# An antibody Fv against the head-to-tail stopper

The Fv covered a surface of the head-to-tail stopper made up of a short helix, neighboring strands and the loops around them, with hydrophobic and acidic side chains lying close together. All structures and outcomes here were computed rather than measured, with each substitution judged from its predicted interface.

Target: MERIDEDTVTFVKIGKGGRSDRGIPQAVEESSEDVEWCSFQPLGVHYHVTDVSLPDATDRCLAPPVPAAIECKAGDKLTFHGVSHLVLGVRDHWDKGKLQHLTVITKRWEQ

Starting design: VH: DVQLQESGPSLVKPSQTLSLTCSVTGDSISNKWWSWIRKFPGNRLEYMGFVSDQGDADYNPSLKSRISITRDTSKNQYYLDLNSVTTEDTATYYCANVSNEYWGQGTLVTVSA VL: DIVLTQSPATLSVTPGNSVSLSCRASQSVGKQFHWYQQKSHESPRLLIKYASTLMSGIPSRFSGSGSGTDFTLSINSVETEDFGMYFCQQRGSLPWTFGGGTKLEIK

The two are predicted to dock like this:
């Protein structure tokens, strides 16, 4: 069992196919999966954000290389301790031709 | 609406390279991670490896020296190359996305002199 | 590599009865564990992901349980369309591995 830390984070795929009663496009939850052994970490003032295209980032989730994390993309949602987080981007980490983990960059989901 | 279809030879001679193509429709291959799985006679399944949405690949260590998974985004296809095959590589080969939610039909490849 | 042992190898059942299929992992995989069905002349079909989450379109008579090393697929009131092969898979540690399968057949 590959293990980064002890956090369980819910990965939620968000689709584009929903419409409101007025025909306005809206996001819909397509599926969700719990991913164990993650590390969910706040990005504080002492953390360096290495990608300036993600200036709104507030948190990151390091996830083991399972399909839910591998297929996670910007616009999806993570849920951790009852709080929703918008996925801003995902980075895959490789060591000598082997996938080691995924880092999911997030911000608080505002509704 | 994602559909996958395997293609390639059904018969390969020992010591040669087995080469298969997976054609993907209904999505760009750059939007997902893609895998190859094979099923041997006797119903044993083996996860062979996968290729990322950026072209990086992870291979089952049992195949590492013989396997290559690559892609061509302009054709929306990804490929399996398995070198130095033996009769023990006779199997039905499947392409699938990495979560194994979408599968091709499978193609039987027989390795025989 | 994590070895998955499925039992029994063959399970004979009369339609309408309920069955349970077992899969045991050589090391803990948490809930990183899937179940697949494969009928004759078809590709494998993902039934249950993460030990217990039923895929969209799969009948509610299927359910999964377990965590760690011991996992169970249950089929309540088996129907004739359910006969075929069932495979477990762990996705907790690379390389991902499958069990040897259980054949569900008519009694």
């Amino acid at each position: 069992m590959e293990r980064i830390d002890e956090d369980t984070v819910t990965f939620v795929k968000i689709g584009k196919g929903g419409r409101s009663d007025r025909g306005i496009p809206q996001a819909v939850e397509e599926s969700s999966e719990d991913v164990e052994w993650c590390s969910f970490q706040p990005l504080g003032v002492h953390y360096h954000v290495t990608d300036v295209s993600l200036p709104d980032a507030t948190d990151r989730c390091l996830a083991p290389p399972v399909p839910a994390a591998i297929e996670c993309k910007a616009g999806d949602k993570l849920t951790f301790h009852g709080v929703s987080h918008l996925v801003l981007g995902v980075r895959d980490h490789w060591d000598k031709g082997k996938l080691q983990h995924l880092t999911v960059i997030t911000k608080r989901w505002e509704q | 609406d994602v559909q996958l279809q395997e293609s390639g030879p059904s018969l390969v001679k020992p010591s040669q390279t087995l080469s298969l193509t997976c054609s993907v429709t209904g999505d760009s291959i750059s939007n997902k991670w893609w895998s190859w799985i094979r099923k041997f006679p006797g119903n044993r399944l083996e996860y062979m490896g996968f290729v990322s949405d950026q072209g990086d690949a992870d291979y089952n260590p049992s195949l590492k020296s013989r396997i290559s998974i690559t892609r061509d985004t302009s054709k929306n296809q990804y490929y399996l190359d398995l070198n130095s095959v033996t009769t023990e590589d006779t199997a039905t080969y499947y392409c699938a996305n990495v979560s194994n939610e979408y599968w091709g039909q499978g193609t039987l490849v027989t390795v025989s002199a | 590599d994590i070895v998955l042992t499925q039992s029994p190898a063959t399970l004979s059942v009369t339609p309408g009865n309920s069955v349970s299929l077992s899969c045991r992992a050589s090391q803990s995989v948490g809930k990183q564990f899937h179940w697949y069905q494969q009928k004759s002349h078809e590709s494998p079909r993902l039934l249950i992901k993460y030990a217990s989450t039923l895929m969209s379109g799969i009948p509610s008579r299927f359910s999964g349980s377990g965590s760690g090393t011991d996992f169970t697929l249950s089929i309540n009131s088996v129907e004739t369309e359910d006969f075929g092969m069932y495979f477990c898979q762990q996705r907790g540690s690379l390389p991902w591995t499958f069990g040897g399968g259980t054949k569900l057949e008519i009694k």

Numbering is sequential along each chain and follows no antibody convention.

At the start, heavy-chain W33 bridged target I70, on the helix, and the strand residues D92, W94 and L99. Heavy-chain F50, D56 and D58 gathered around target W94, while the light chain covered target P65 through A68 and reached E33.

## The helix and the W94 strand

The first candidate, heavy-chain S99L in CDR-H3, was predicted to bind more avidly than the starting design. Serine had hydrogen-bonded to target E71, whereas leucine packed against both E71 and P67. The added nonpolar contact probably outweighed the lost bond and a new approach of heavy-chain E101 to the like-charged E71. This became the working design.

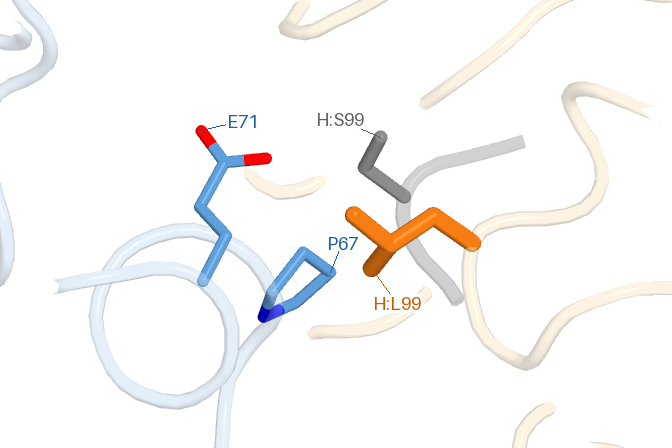
Heavy-chain S99L beside target P67 and E71, with the old side chain gray, the new one orange and target residues blue. Only one of the repeated predictions is pictured each time, with dashes for its possible hydrogen bonds; some don't hold up in repeat predictions, and the text doesn't count them.

Under heavy-chain D56T and A57R, both in CDR-H2, predicted binding was severely impaired. D56 had rested on target W94 near D92, and A57 had grazed W94, G97 and K98. The variant could not be placed reliably on the target, so neither substitution could be singled out.

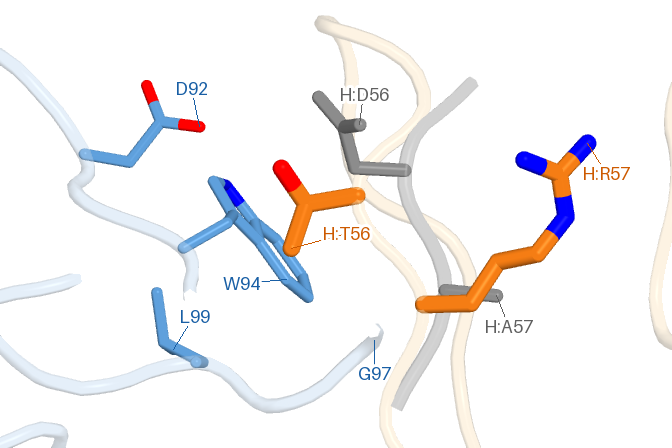
Heavy-chain D56T and A57R laid onto the earlier pose, with target D92, W94, G97 and L99.

Engineered into the working design, heavy-chain A57Y loosened modelled binding. The ring reached target G97, but neighboring heavy-chain D58 lost its packing on W94. A bulky side chain here may have disturbed the loop's seating.

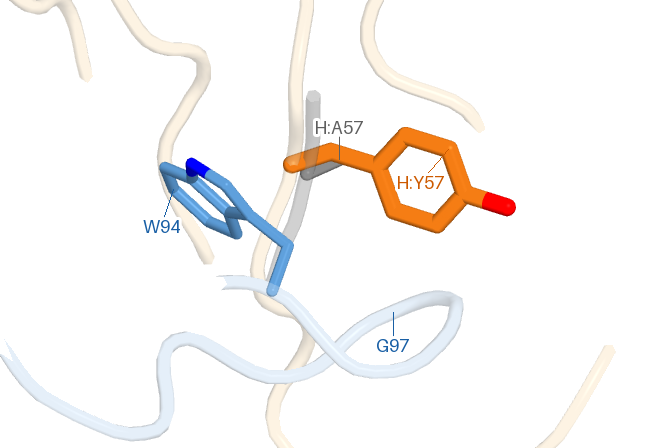
Heavy-chain A57Y with target W94 and G97.

The light-chain V29D mutant, in CDR-L1, was expected to bind much as the working design did. Both side chains only brushed target M1, which suggested a position too peripheral for the charge to matter.

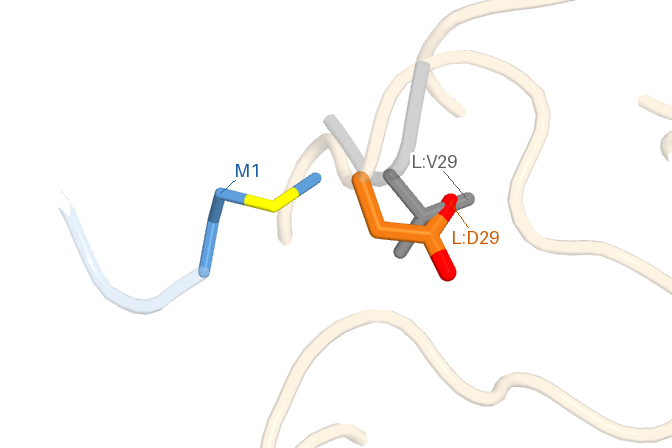
Light-chain V29D near target M1.

With heavy-chain D58M and L99D together, predicted binding fell sharply. D58 had packed on target W94 and hydrogen-bonded to the backbone of target L99, while heavy-chain L99 had covered P67 and E71. No dependable pose emerged. Methionine could not replace that hydrogen bond, and aspartate would bring negative charge toward E71, so either might have been responsible.

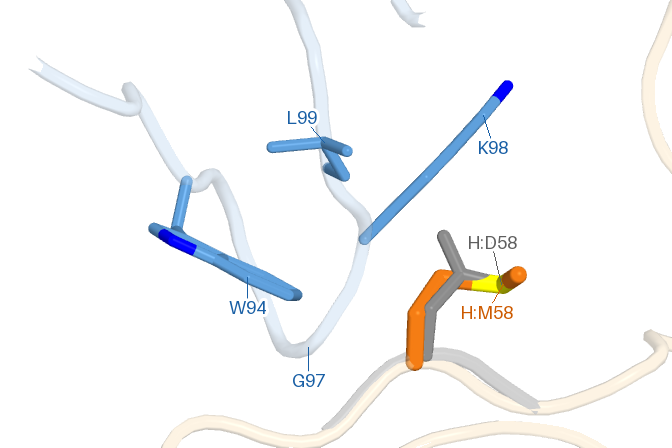
Heavy-chain D58M laid onto the earlier pose, with target W94, G97, K98 and L99.

## The contacts around P67 and I70

Light-chain R91L, in CDR-L3, greatly tightened modelled binding. Arginine and leucine both packed on target P67, but a proline ring offers nothing to compensate a charge, so leucine was plausibly the cheaper side chain to bury. Elsewhere, heavy-chain Y59 gained a backbone hydrogen bond with target G97, and light-chain T53 lost its bond to E33. The substitution joined S99L in the working design.

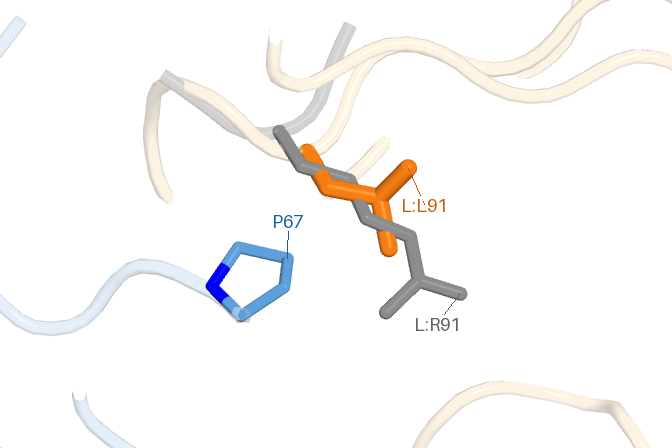
Light-chain R91L against target P67.

The heavy-chain D56E and L99I double mutant was predicted to bind about as well as the working design. Glutamate stayed on target W94 without the close approach to D92, and isoleucine kept leucine's contacts with P67 and E71. Heavy-chain F50 came off W94, and the hydrogen bonds from heavy-chain Y59 to G97 and light-chain Y50 to E71 disappeared. Gains and losses may have cancelled, and the pair was not kept.

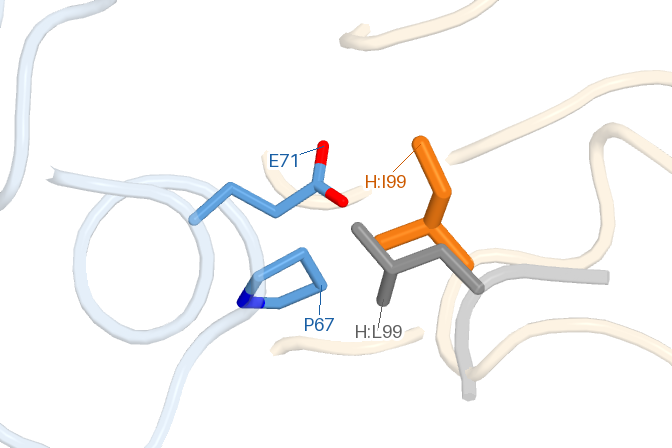
Heavy-chain L99I with target P67 and E71.

Computed binding under heavy-chain W33F (CDR-H1) and V98W (CDR-H3) was badly impaired. Phenylalanine held only target I70, giving up D92, W94 and L99. The new tryptophan spread over P67, I70 and E71, where valine had only skimmed I70. Meanwhile heavy-chain D58 lost target K98, light-chain W96 lost I70, and light-chain Y50 lost its bond to the A68 backbone. Both the smaller ring at 33 and crowding at 98 could have contributed.

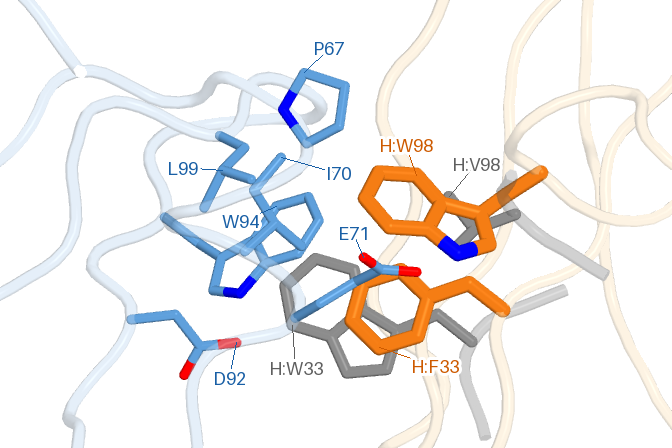
Heavy-chain W33F and V98W among target P67, I70, E71, D92, W94 and L99.

Introduced into CDR-L3, light-chain W96F loosened predicted binding. Phenylalanine still packed on target I70, and light-chain L94 gained contact with target L99. However, heavy-chain S52 left W94, and the hydrogen bonds from heavy-chain Y59 to G97 and light-chain Y50 to E71 were lost. The cost therefore seemed to lie in the surrounding contacts.

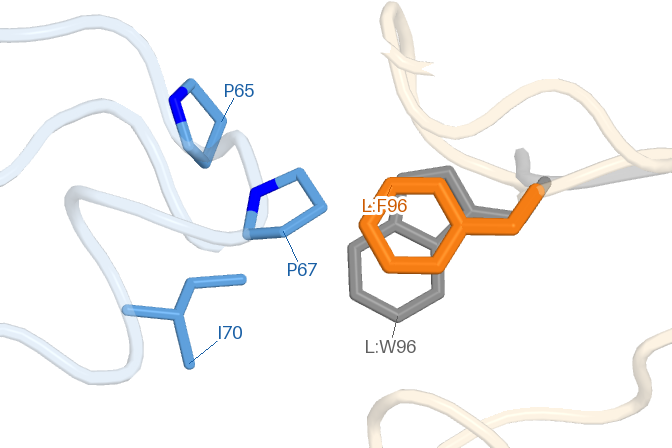
Light-chain W96F with target P65, P67 and I70.

## E33, E71 and the rim

The candidate combining heavy-chain L99S with light-chain Y50M, in CDR-L2, was predicted to bind more avidly than the working design. Tyrosine had packed on target E33, P67 and A68 and hydrogen-bonded to E71 and the A68 backbone; methionine touched only E33. The restored serine traded leucine's packing for its original hydrogen bond to E71. Heavy-chain V98 now packed on E71, and light-chain K49, a framework residue, formed a salt bridge with E33. Heavy-chain F50 and S52 left W94, and heavy-chain Y59 lost its bond to G97.

Since leucine had earlier outperformed serine, the preference at heavy-chain 99 may have depended on its neighbors, although Y50M was never tested alone. Both substitutions were carried forward.

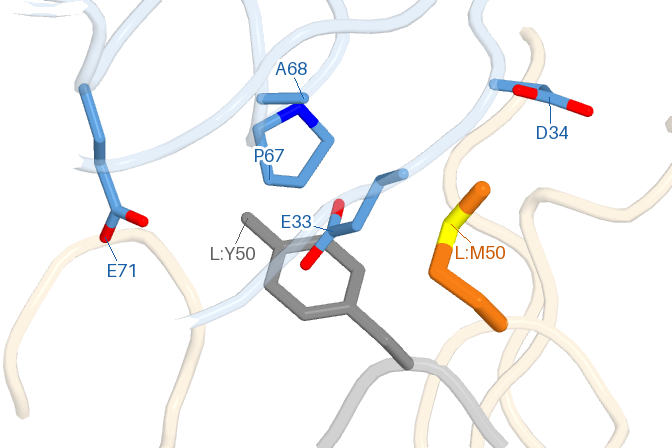
Light-chain Y50M with target E33, D34, P67, A68 and E71.

Under heavy-chain D56Q, predicted binding was preserved. Glutamine kept the packing on target W94 and removed the like-charge pairing with D92, so that repulsion had apparently cost little. The working design kept its aspartate.

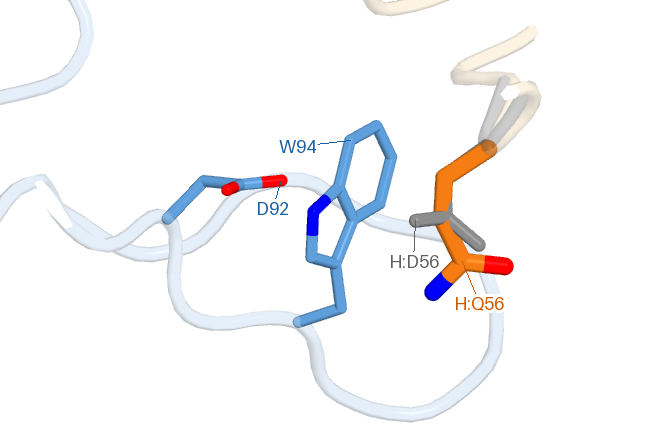
Heavy-chain D56Q beside target D92 and W94.

Pairing heavy-chain D56Q with light-chain G30S, in CDR-L1, also preserved modelled binding. Glutamine again lay on target W94. Where glycine had scarcely reached target E36, serine hydrogen-bonded to it and packed on M1, without evident benefit.

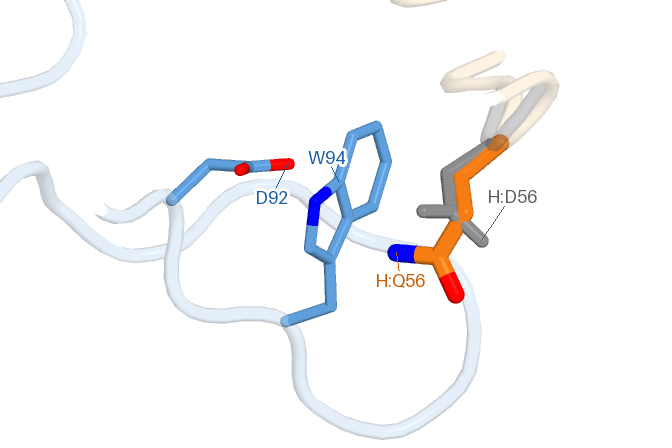
Heavy-chain D56Q, from the paired candidate, with target D92 and W94.

The light-chain G30S single mutant was expected to bind just as the working design did. It made the same contacts with target M1 and E36. At the rim, such a hydrogen bond may merely replace one to water.

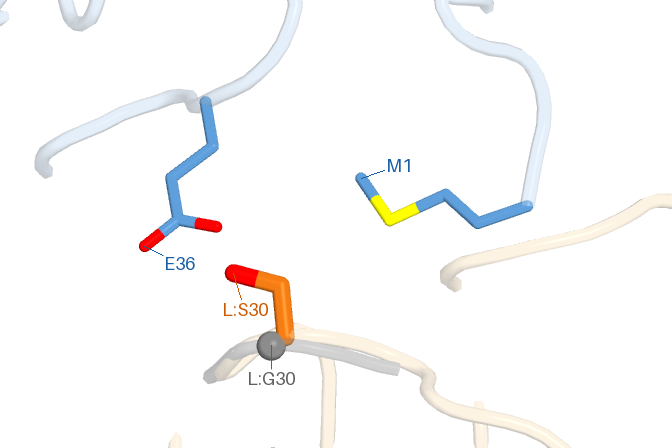
Light-chain G30S with target M1 and E36.

With light-chain G30S and T53E, computed binding was essentially unchanged. Serine again met target M1 and E36. In CDR-L2, threonine had made no consistent contact, and glutamate came close to target E33 with no apparent penalty for the like charge.

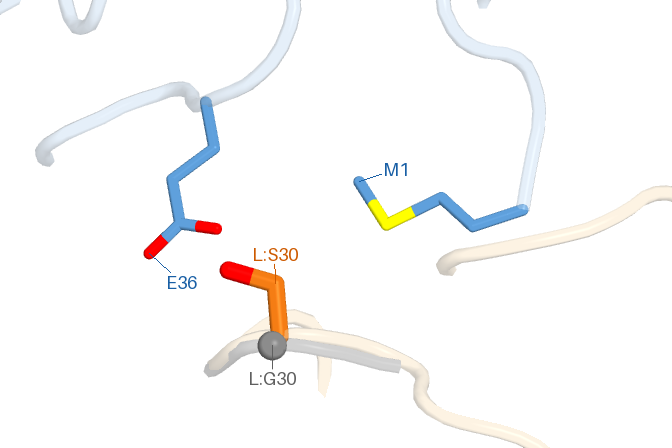
Light-chain G30S, from the candidate with T53E, near target M1 and E36.

## CDR-H2 and CDR-L3

Engineered together into the working design, heavy-chain D56Q and light-chain W96F preserved predicted binding. Glutamine stayed on target W94. Tryptophan had by now been covering both P67 and I70; phenylalanine kept only P67, while heavy-chain F50 regained W94.

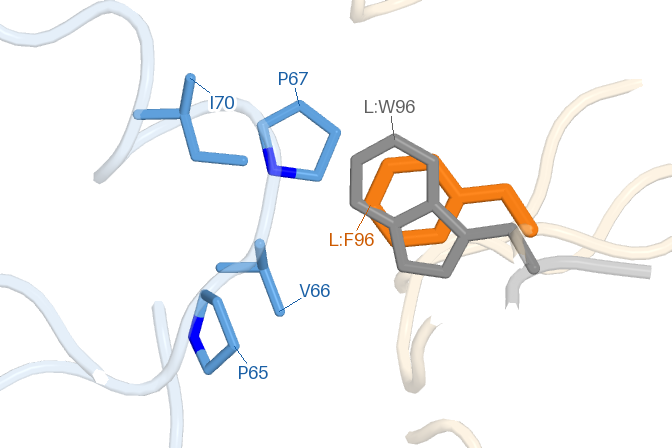
Light-chain W96F, from the candidate with heavy-chain D56Q, with target P65, V66, P67 and I70.

The light-chain W96F mutant alone was predicted to match the working design, with the same loss of target I70 and return of heavy-chain F50 to W94. It had been harmful earlier, perhaps because the two hydrogen bonds it cost then, from heavy-chain Y59 and light-chain Y50, were no longer there to lose.

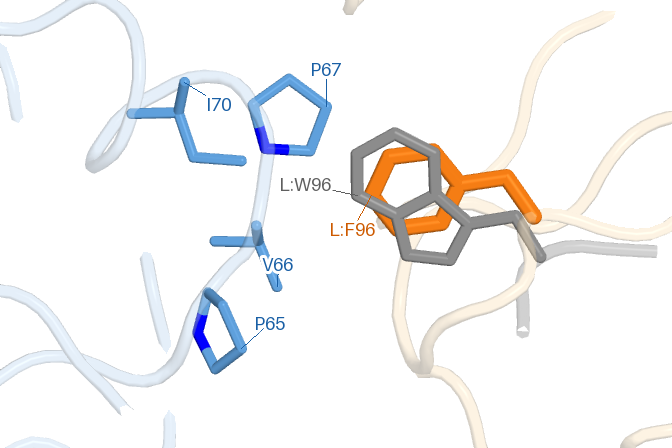
Light-chain W96F with target P65, V66, P67 and I70.

Under heavy-chain A57T, modelled binding held steady. Like alanine, threonine only grazed target W94 and G97, consistent with a position that accepted a small side chain more readily than a large one. It was not kept.

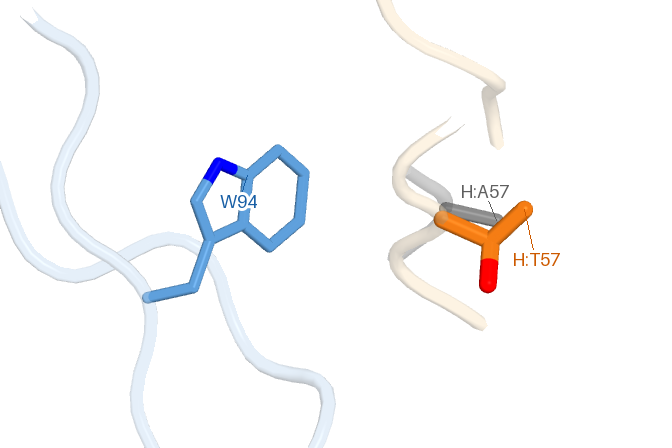
Heavy-chain A57T near target W94.

## The whole interface

The best design overall was the one reached with heavy-chain L99S and light-chain Y50M. Because heavy-chain 99 had returned to serine, it differed from the start only by light-chain Y50M and R91L. It had a confidently modelled interface and was predicted to bind far better than the starting design.

Final design: VH: DVQLQESGPSLVKPSQTLSLTCSVTGDSISNKWWSWIRKFPGNRLEYMGFVSDQGDADYNPSLKSRISITRDTSKNQYYLDLNSVTTEDTATYYCANVSNEYWGQGTLVTVSA VL: DIVLTQSPATLSVTPGNSVSLSCRASQSVGKQFHWYQQKSHESPRLLIKMASTLMSGIPSRFSGSGSGTDFTLSINSVETEDFGMYFCQQLGSLPWTFGGGTKLEIK

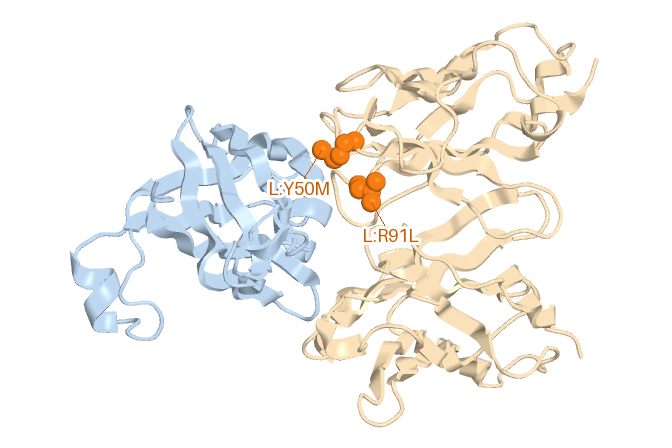
The final complex, target pale blue and binder pale orange, with side chains that differ from the start as orange spheres.

The predictions favored nonpolar cover over target P67 and I70, above all leucine in place of arginine at light-chain 91, with an aromatic ring at light-chain 96. Heavy-chain W33 spanned the helix and strands, and D58 bonded to the target L99 backbone. Both appeared worth keeping, although each was replaced only alongside another substitution.

On the acidic side, the favored arrangement combined heavy-chain S99 bonding to target E71 with light-chain M50 and K49 against E33. Heavy-chain 56 could be aspartate, glutamate or glutamine resting on target W94, and the substitutions tried at light-chain 29, 30 and 53 made little difference. The predictions argued against bulk at heavy-chain 57 and, less certainly, against tryptophan at heavy-chain 98 or an acid at heavy-chain 99.